# Nanobody variants against a thioredoxin-related protein

The target was a thioredoxin-related protein from Alphaproteobacteria. Its modelled binding site covered one face of a helix, a neighbouring strand and nearby loops.

Target sequence: MLRSFVLSAAMTVAFFSLAKAETVLLMAEERGCYWCARWTEEIGPIYPKTAVGKTAPLIRYNRRDETPDVLLTNSVRFTPTFILAHDGQEVGRIEGYPGEDFFWALLKSLFTDANIAIDETGKTNDS

Starting nanobody (VHH): QVQLVESGGGVVQPGRSLRLSCAASGFTSGIIFMGWYRQAPGKQRELVARIEIRRGKTNYADSVKGRFTISRDNSKNTMYLQMNSLKPEDTAVYYCAALERLGFPNFELYWGQGTQVTVSS

Predicted starting complex, target first:
Amino acid sequence: MLRSFVLSAAMTVAFFSLAKAETVLLMAEERGCYWCARWTEEIGPIYPKTAVGKTAPLIRYNRRDETPDVLLTNSVRFTPTFILAHDGQEVGRIEGYPGEDFFWALLKSLFTDANIAIDETGKTNDS
Amino acid sequence: QVQLVESGGGVVQPGRSLRLSCAASGFTSGIIFMGWYRQAPGKQRELVARIEIRRGKTNYADSVKGRFTISRDNSKNTMYLQMNSLKPEDTAVYYCAALERLGFPNFELYWGQGTQVTVSS
């Protein structure tokens, strides 16, 4: 008993990457940078646990070495410089580190300006 | 020379309201945030409310959400804190603060001298 079936296997692999946006936070730093060390001590341990940190994972690089594959609006002239990048393009930056409280406020403002949603459901309890 | 001058503190009964004012002067054009902080005896200074100058966005401590409102009068360079439904736990010295961007990468945080708010019967 032979059943011939014509399977039009449409290999329409839905490229979920069409809807996937890559958002990252670049941190340009350099050796001996006092404010880079302050950020690292104060924010560094908690950043990946926050809603903003999960939305935009941190990529650290030395500004004197290779630059990440991101189209910057301007060169980096100060450290630390934090660059919010979306789909390989700079959408905003924070030049310098103004302390914990104001850093978070500035960063959230960058997300708002770029119309990038932050998933607050994973937010830590400690504010 | 930057100056922040608070006013409007006082002694009130629980459930009453106060309005704090902070007049800012002497800054150039680089103020990015203004806010209110408070310090109760034996505690660290904590954020109460903050406003971003350019966008008008506000942030509140969880303990004051729905009771306190920060606002700004653009024409007078004055910030306000409307404090409704005051509780004994709100007793503290309240400080006005401003964050100024001076030049890259520098920021300067300015503080007022503080105004006492006491909530007791």
């Amino acid at each position: 008993m032979l059943r011939s079936f014509v399977l039009s296997a449409a290999m329409t692999v839905a490229f979920f990457s069409l809807a996937k946006a890559e958002t990252v936070l670049l941190m340009a730093e350099e050796r001996g940078c006092y404010w880079c060390a302050r950020w690292t001590e104060e924010i560094g341990p908690i950043y990946p646990k926050t809603a903003v940190g999960k939305t935009a994972p941190l990529i650290r690089y030395n500004r004197r070495d290779e630059t990440p594959d991101v189209l910057l609006t301007n060169s980096v002239r100060f450290t630390p410089t934090f660059i919010l990048a979306h789909d390989g393009q700079e959408v905003g930056r924070i030049e310098g580190y103004p302390g914990e409280d104001f850093f978070w406020a500035l960063l959230k403002s960058l997300f708002t300006d770029a119309n990038i949603a932050i998933d607050e459901t994973g937010k830590t309890n400690d504010s | 020379q930057v100056q922040l001058v608070e006013s409007g503190g006082g002694v009130v009964q629980p459930g009453r309201s106060l309005r704090l004012s902070c007049a800012a002067s002497g800054f150039t054009s680089g103020i990015i945030f203004m806010g209110w902080y408070r310090q109760a005896p034996g505690k660290q200074r904590e954020l109460v409310a903050r406003i971003e100058i350019r966008r008008g966005k506000t942030n509140y401590a969880d303990s004051v959400k729905g009771r306190f409102t920060i606002s700004r009068d653009n024409s007078k360079n004055t910030m306000y804190l409307q404090m409704n439904s005051l509780k004994p736990e709100d007793t503290a010295v309240y400080y006005c603060a401003a964050l100024e961007r001076l030049g890259f990468p520098n920021f300067e945080l300015y503080w007022g001298q503080g105004t006492q708010v006491t909530v007791s019967s």

All structures and outcomes here were computed, and none was checked by experiment. Residues were numbered sequentially along each chain, without an antibody numbering scheme. Each candidate was made from, and compared with, the best design so far, called the template.

## CDR3 positions 99 and 105

The first candidate, Pro105Leu in the binder's CDR3, was inferior to the starting design by the score. Neither could be placed reliably on the target, so contacts could not explain the difference.

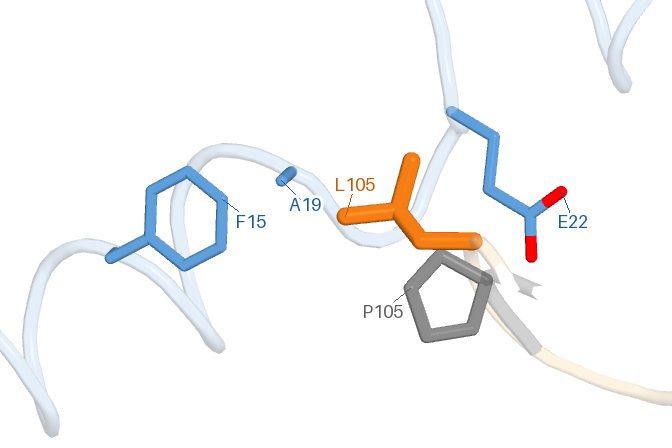
Pro105Leu near target Phe15, Ala19 and Glu22, with the old binder laid onto the new pose, the old side chain gray, the new one orange and target residues blue. Each close-up shows one of several predicted models, with close polar atoms joined by dashes; some don't hold up in repeat predictions, and the text doesn't count them.

Leu99Met, in the same loop, was also disfavored by the calculation. A branched side chain gave way to a longer, more flexible one, and the binding mode remained uncertain.

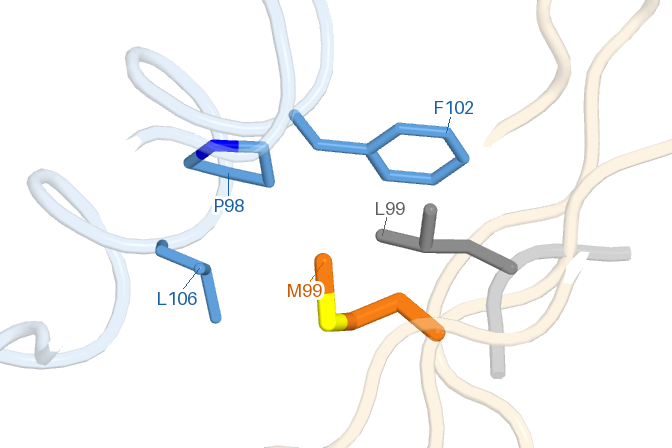
Leu99Met with target Pro98, Phe102 and Leu106.

Leu99Tyr was expected to hurt as well. The bulky aromatic ring brought no dependable pose, and the starting design stayed the template.

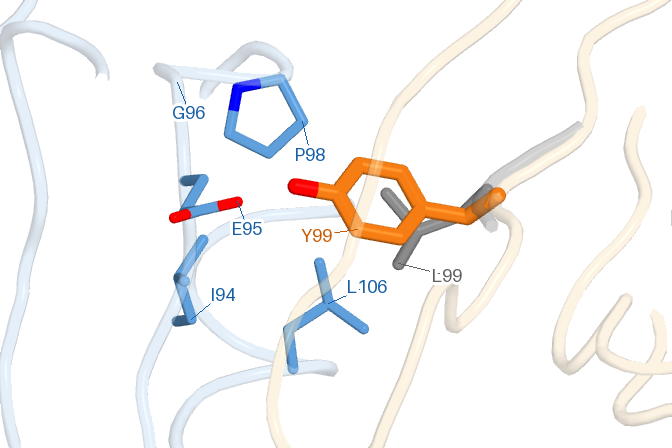
Leu99Tyr near target Glu95, Pro98 and Leu106, with the old binder laid onto the new pose.

Pro105Gly was predicted to be advantageous and became the template. The nanobody now took a well-defined position, with its Gly105 just grazing target Phe78, Glu95 and Gly96. Such light contact suggested that the benefit came from removing bulk or freeing the backbone, since glycine has no side chain and can adopt angles that proline and leucine cannot.

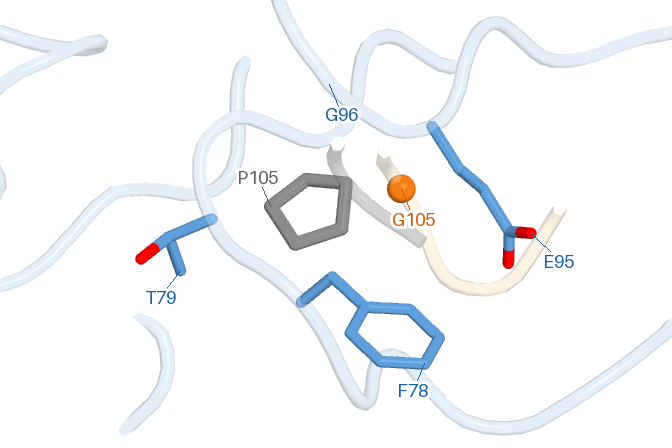
Pro105Gly with target Phe78, Thr79, Glu95 and Gly96.

## CDR3 around target Pro98

The calculation favored Phe107Trp, and this swap was carried forward. The binder's phenylalanine had rested against target Gly96, Tyr97, Pro98 and Leu106. Tryptophan kept all but the Tyr97 contact and added a hydrogen bond to the backbone of target Glu95. Its ring NH, a donor that phenylalanine lacks, plausibly explained the gain. Elsewhere, binder framework residue Tyr37 met target Phe102, while binder Arg55 lost its packing against target Thr112.

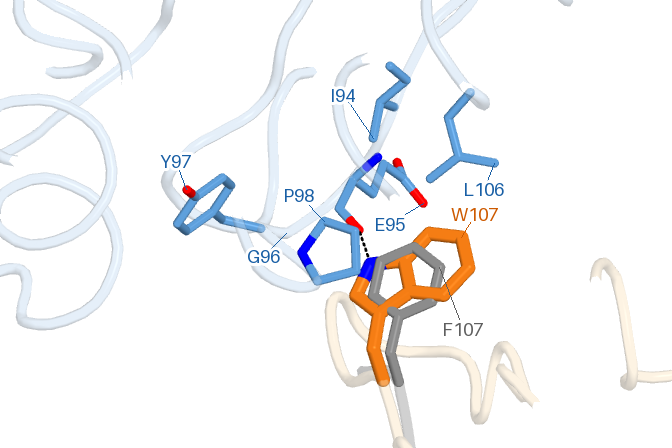
Phe107Trp with target Glu95, Gly96, Tyr97, Pro98 and Leu106.

Leu99Met, repeated on this template, was predicted to be very damaging. Binder Leu99 had sat against target Pro98 and Phe102, whereas the methionine variant had no reliable placement. Both side chains are hydrophobic, so the patch probably suited leucine's compact, branched shape in particular.

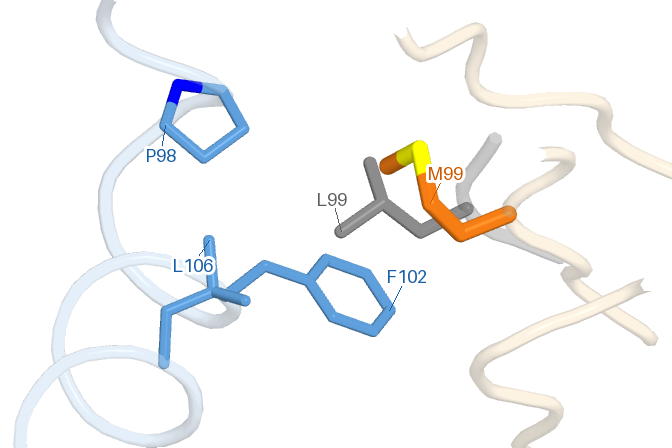
Leu99Met laid onto the template's pose, with target Pro98, Phe102 and Leu106.

## CDR2 and CDR3 along the helix and strand

Lys57Arg, in CDR2, was superior by the score and joined the template. Lysine had only brushed target Thr112. Arginine packed against that residue, hydrogen-bonded to target Ser109 and formed a salt bridge with target Asp113. Its broad guanidinium group can engage several polar partners at once, which likely suited this end of the helix. Binder Arg55 gave up its own hydrogen bond to target Ser109, while binder Leu99 and Trp107 gained packing with target Leu106 and Tyr97, respectively.

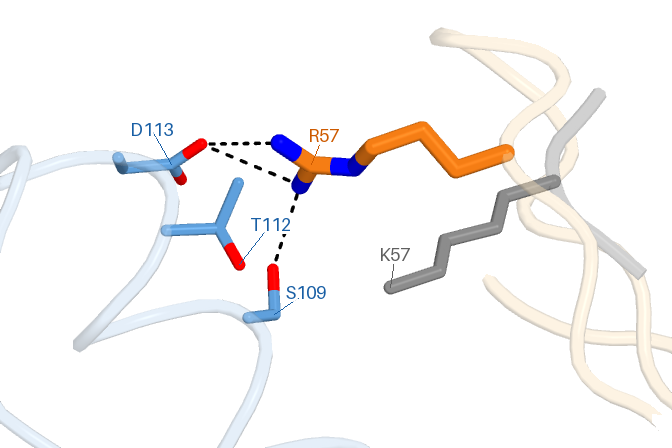
Lys57Arg with target Ser109, Thr112 and Asp113.

Back in CDR3, Trp107Gln was strongly disfavored by the calculation. Tryptophan had bonded to the backbone of target Glu95 while covering target Gly96, Tyr97, Pro98 and Leu106, and without it the pose became uncertain. Glutamine can also donate a hydrogen bond, so the missing ingredient was probably the large, flat ring.

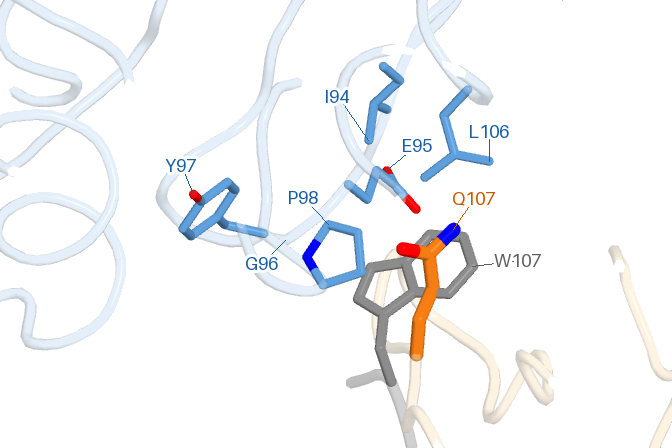
Trp107Gln laid onto the template's pose, with target Glu95, Tyr97, Pro98 and Leu106.

The CDR2 swap Glu52Ile was expected to hurt badly. Glutamate had made only glancing contact with target Ser109, yet the isoleucine variant could not be positioned with confidence. That contact did not explain so large a drop. Possibly the acid helped organize a loop rich in arginines.

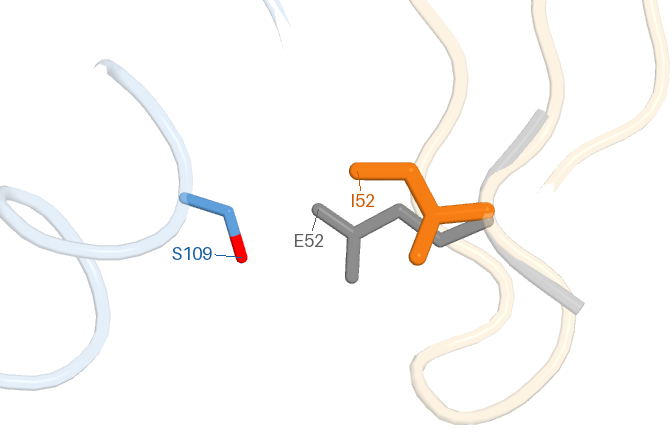
Glu52Ile laid onto the template's pose, with target Ser109.

Arg50Ile was predicted to be tolerated, ranking about level with the template, and was not kept. Arginine had hydrogen-bonded to the backbone of target Asp101 and lain against target Phe102 and Ala105, of which isoleucine retained only Phe102. Binder Leu99 and Trp107 also lost their packing with target Leu106 and Tyr97, respectively. New contacts may have compensated: target Asp101 gained a hydrogen bond from binder Tyr37 and packing from binder Leu47, and binder Glu52 bonded to target Ser109.

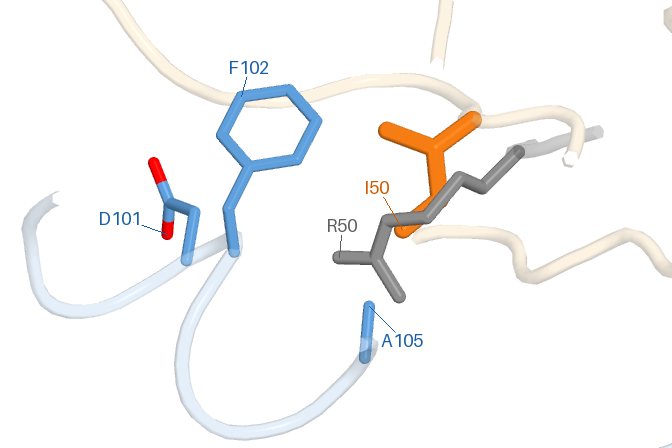
Arg50Ile with target Asp101, Phe102 and Ala105.

## CDR3 beside target Phe78

The Gly105His candidate was far inferior by the score. Glycine had skimmed target Phe78, Glu95 and Gly96, and with histidine the complex was no longer well defined. There may have been too little room for a ring so close to the target's backbone.

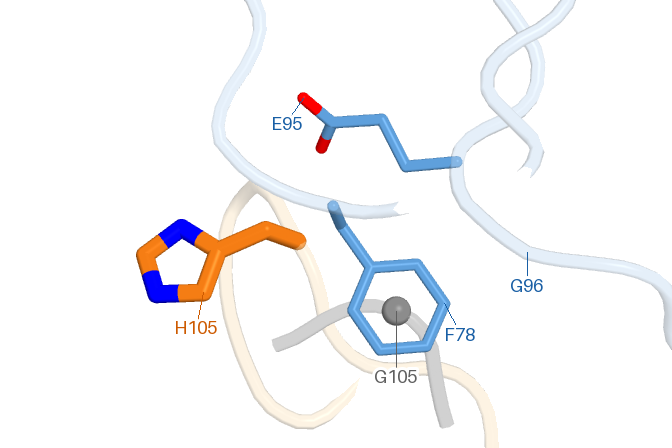
Gly105His with target Phe78, Glu95 and Gly96.

Gly105Pro, which restored the starting residue, was predicted to be very harmful. The light contacts of glycine gave way to an uncertain pose, even with binder Trp107 and Arg57 present. Proline adds bulk and restricts the backbone, and either could have kept the loop from fitting.

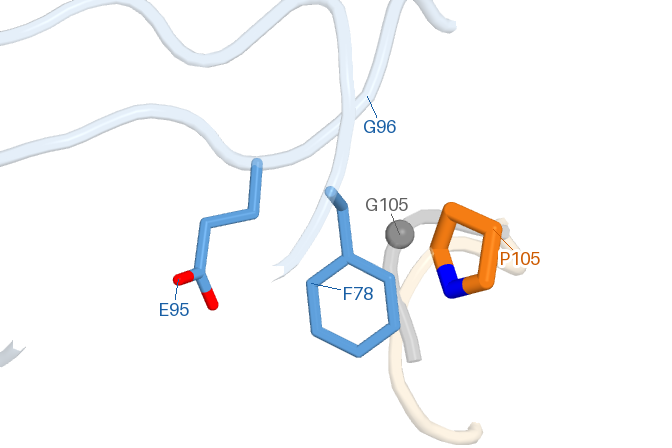
Gly105Pro with target Phe78, Glu95 and Gly96.

## Both loops across the site

The paired swaps Arg55Lys/Leu109Ile were predicted to be helpful, and both entered the template. In CDR2, lysine preserved arginine's salt bridge with target Asp113. In CDR3, isoleucine lay against target Phe102 as leucine had. Binder Glu52 also gained a hydrogen bond to target Ser109. A subtle adjustment of fit was plausible, but neither swap was tested alone, so neither could take the credit.

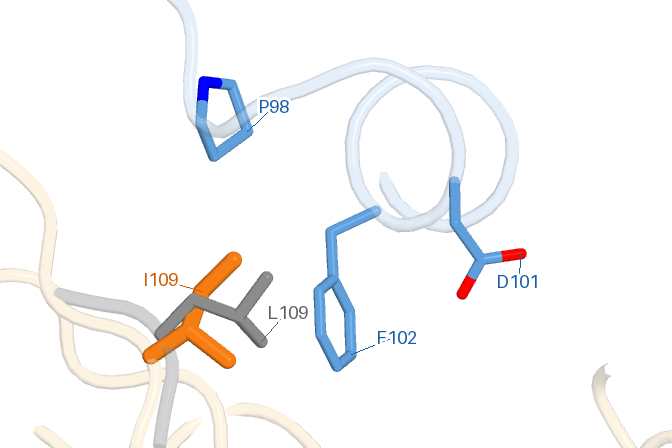
Leu109Ile with target Pro98, Asp101 and Phe102.

The calculation heavily disfavored Glu52Ala/Gly105Lys. In the template, binder Glu52 had bonded to target Ser109, and binder Gly105 had lightly touched target Phe78, Glu95, Gly96 and Tyr97. The double variant had no trustworthy pose. Other swaps at each position had already fared poorly, so either change, or both, could have been responsible.

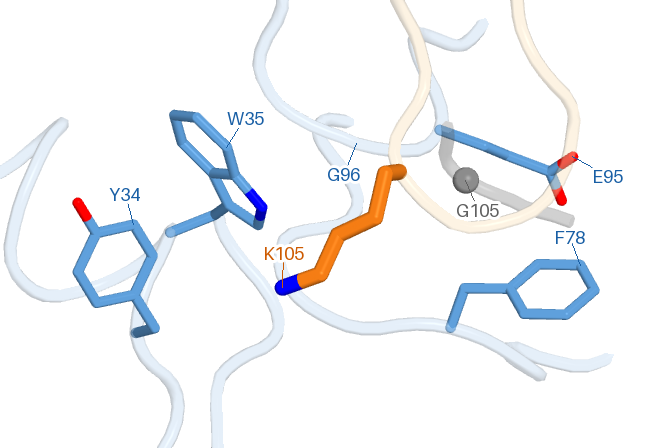
Gly105Lys laid onto the template's pose, with target Tyr34, Trp35, Phe78, Glu95 and Gly96.

Leu99Phe was predicted to be severely damaging. Leucine had nestled against target Phe102 and Leu106, while phenylalanine left the binding mode unresolved. Together with the methionine and tyrosine results, this suggested a snug space that accepted neither a longer chain nor a ring.

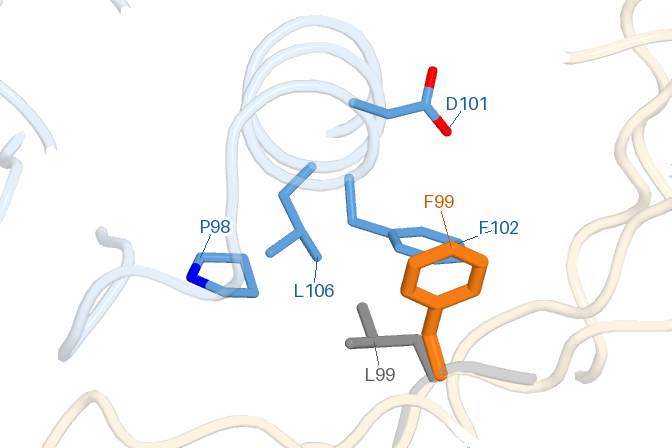
Leu99Phe laid onto the template's pose, with target Pro98, Asp101, Phe102 and Leu106.

## The whole interface

The best design overall carried Arg55Lys/Lys57Arg/Pro105Gly/Phe107Trp/Leu109Ile. It was far superior to the start by the score, and its interface was predicted with confidence.

Final sequence: QVQLVESGGGVVQPGRSLRLSCAASGFTSGIIFMGWYRQAPGKQRELVARIEIRKGRTNYADSVKGRFTISRDNSKNTMYLQMNSLKPEDTAVYYCAALERLGFGNWEIYWGQGTQVTVSS

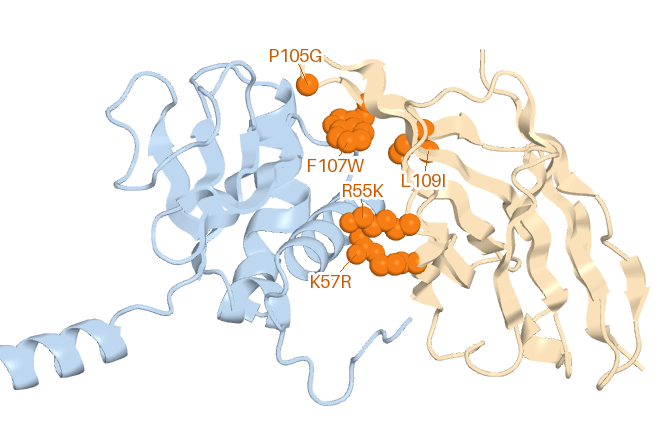
The final complex, with the target pale blue, the binder pale orange and side chains that differ from the start shown as orange spheres.

The predictions favored a closely fitted hydrophobic centre around target Phe102 and Leu106, supplied by binder Phe33, Leu99, Trp107 and Ile109. At binder position 107, tryptophan did best, combining broad packing with a hydrogen bond to the backbone of target Glu95. Leucine was preferred at binder position 99 and glycine at 105, next to where binder Phe104 met target Phe78.

At the polar end of the helix, the predictions favored a charged CDR2. Binder Arg57 and Lys55 paired with target Asp113, and binder Arg57 and Glu52 bonded to target Ser109. Binder position 50 accepted either arginine or isoleucine. The changes to avoid in the binder, by these calculations, were methionine or an aromatic ring at 99, added bulk or rigidity at 105, loss of the ring at 107, and isoleucine in place of the acid at 52.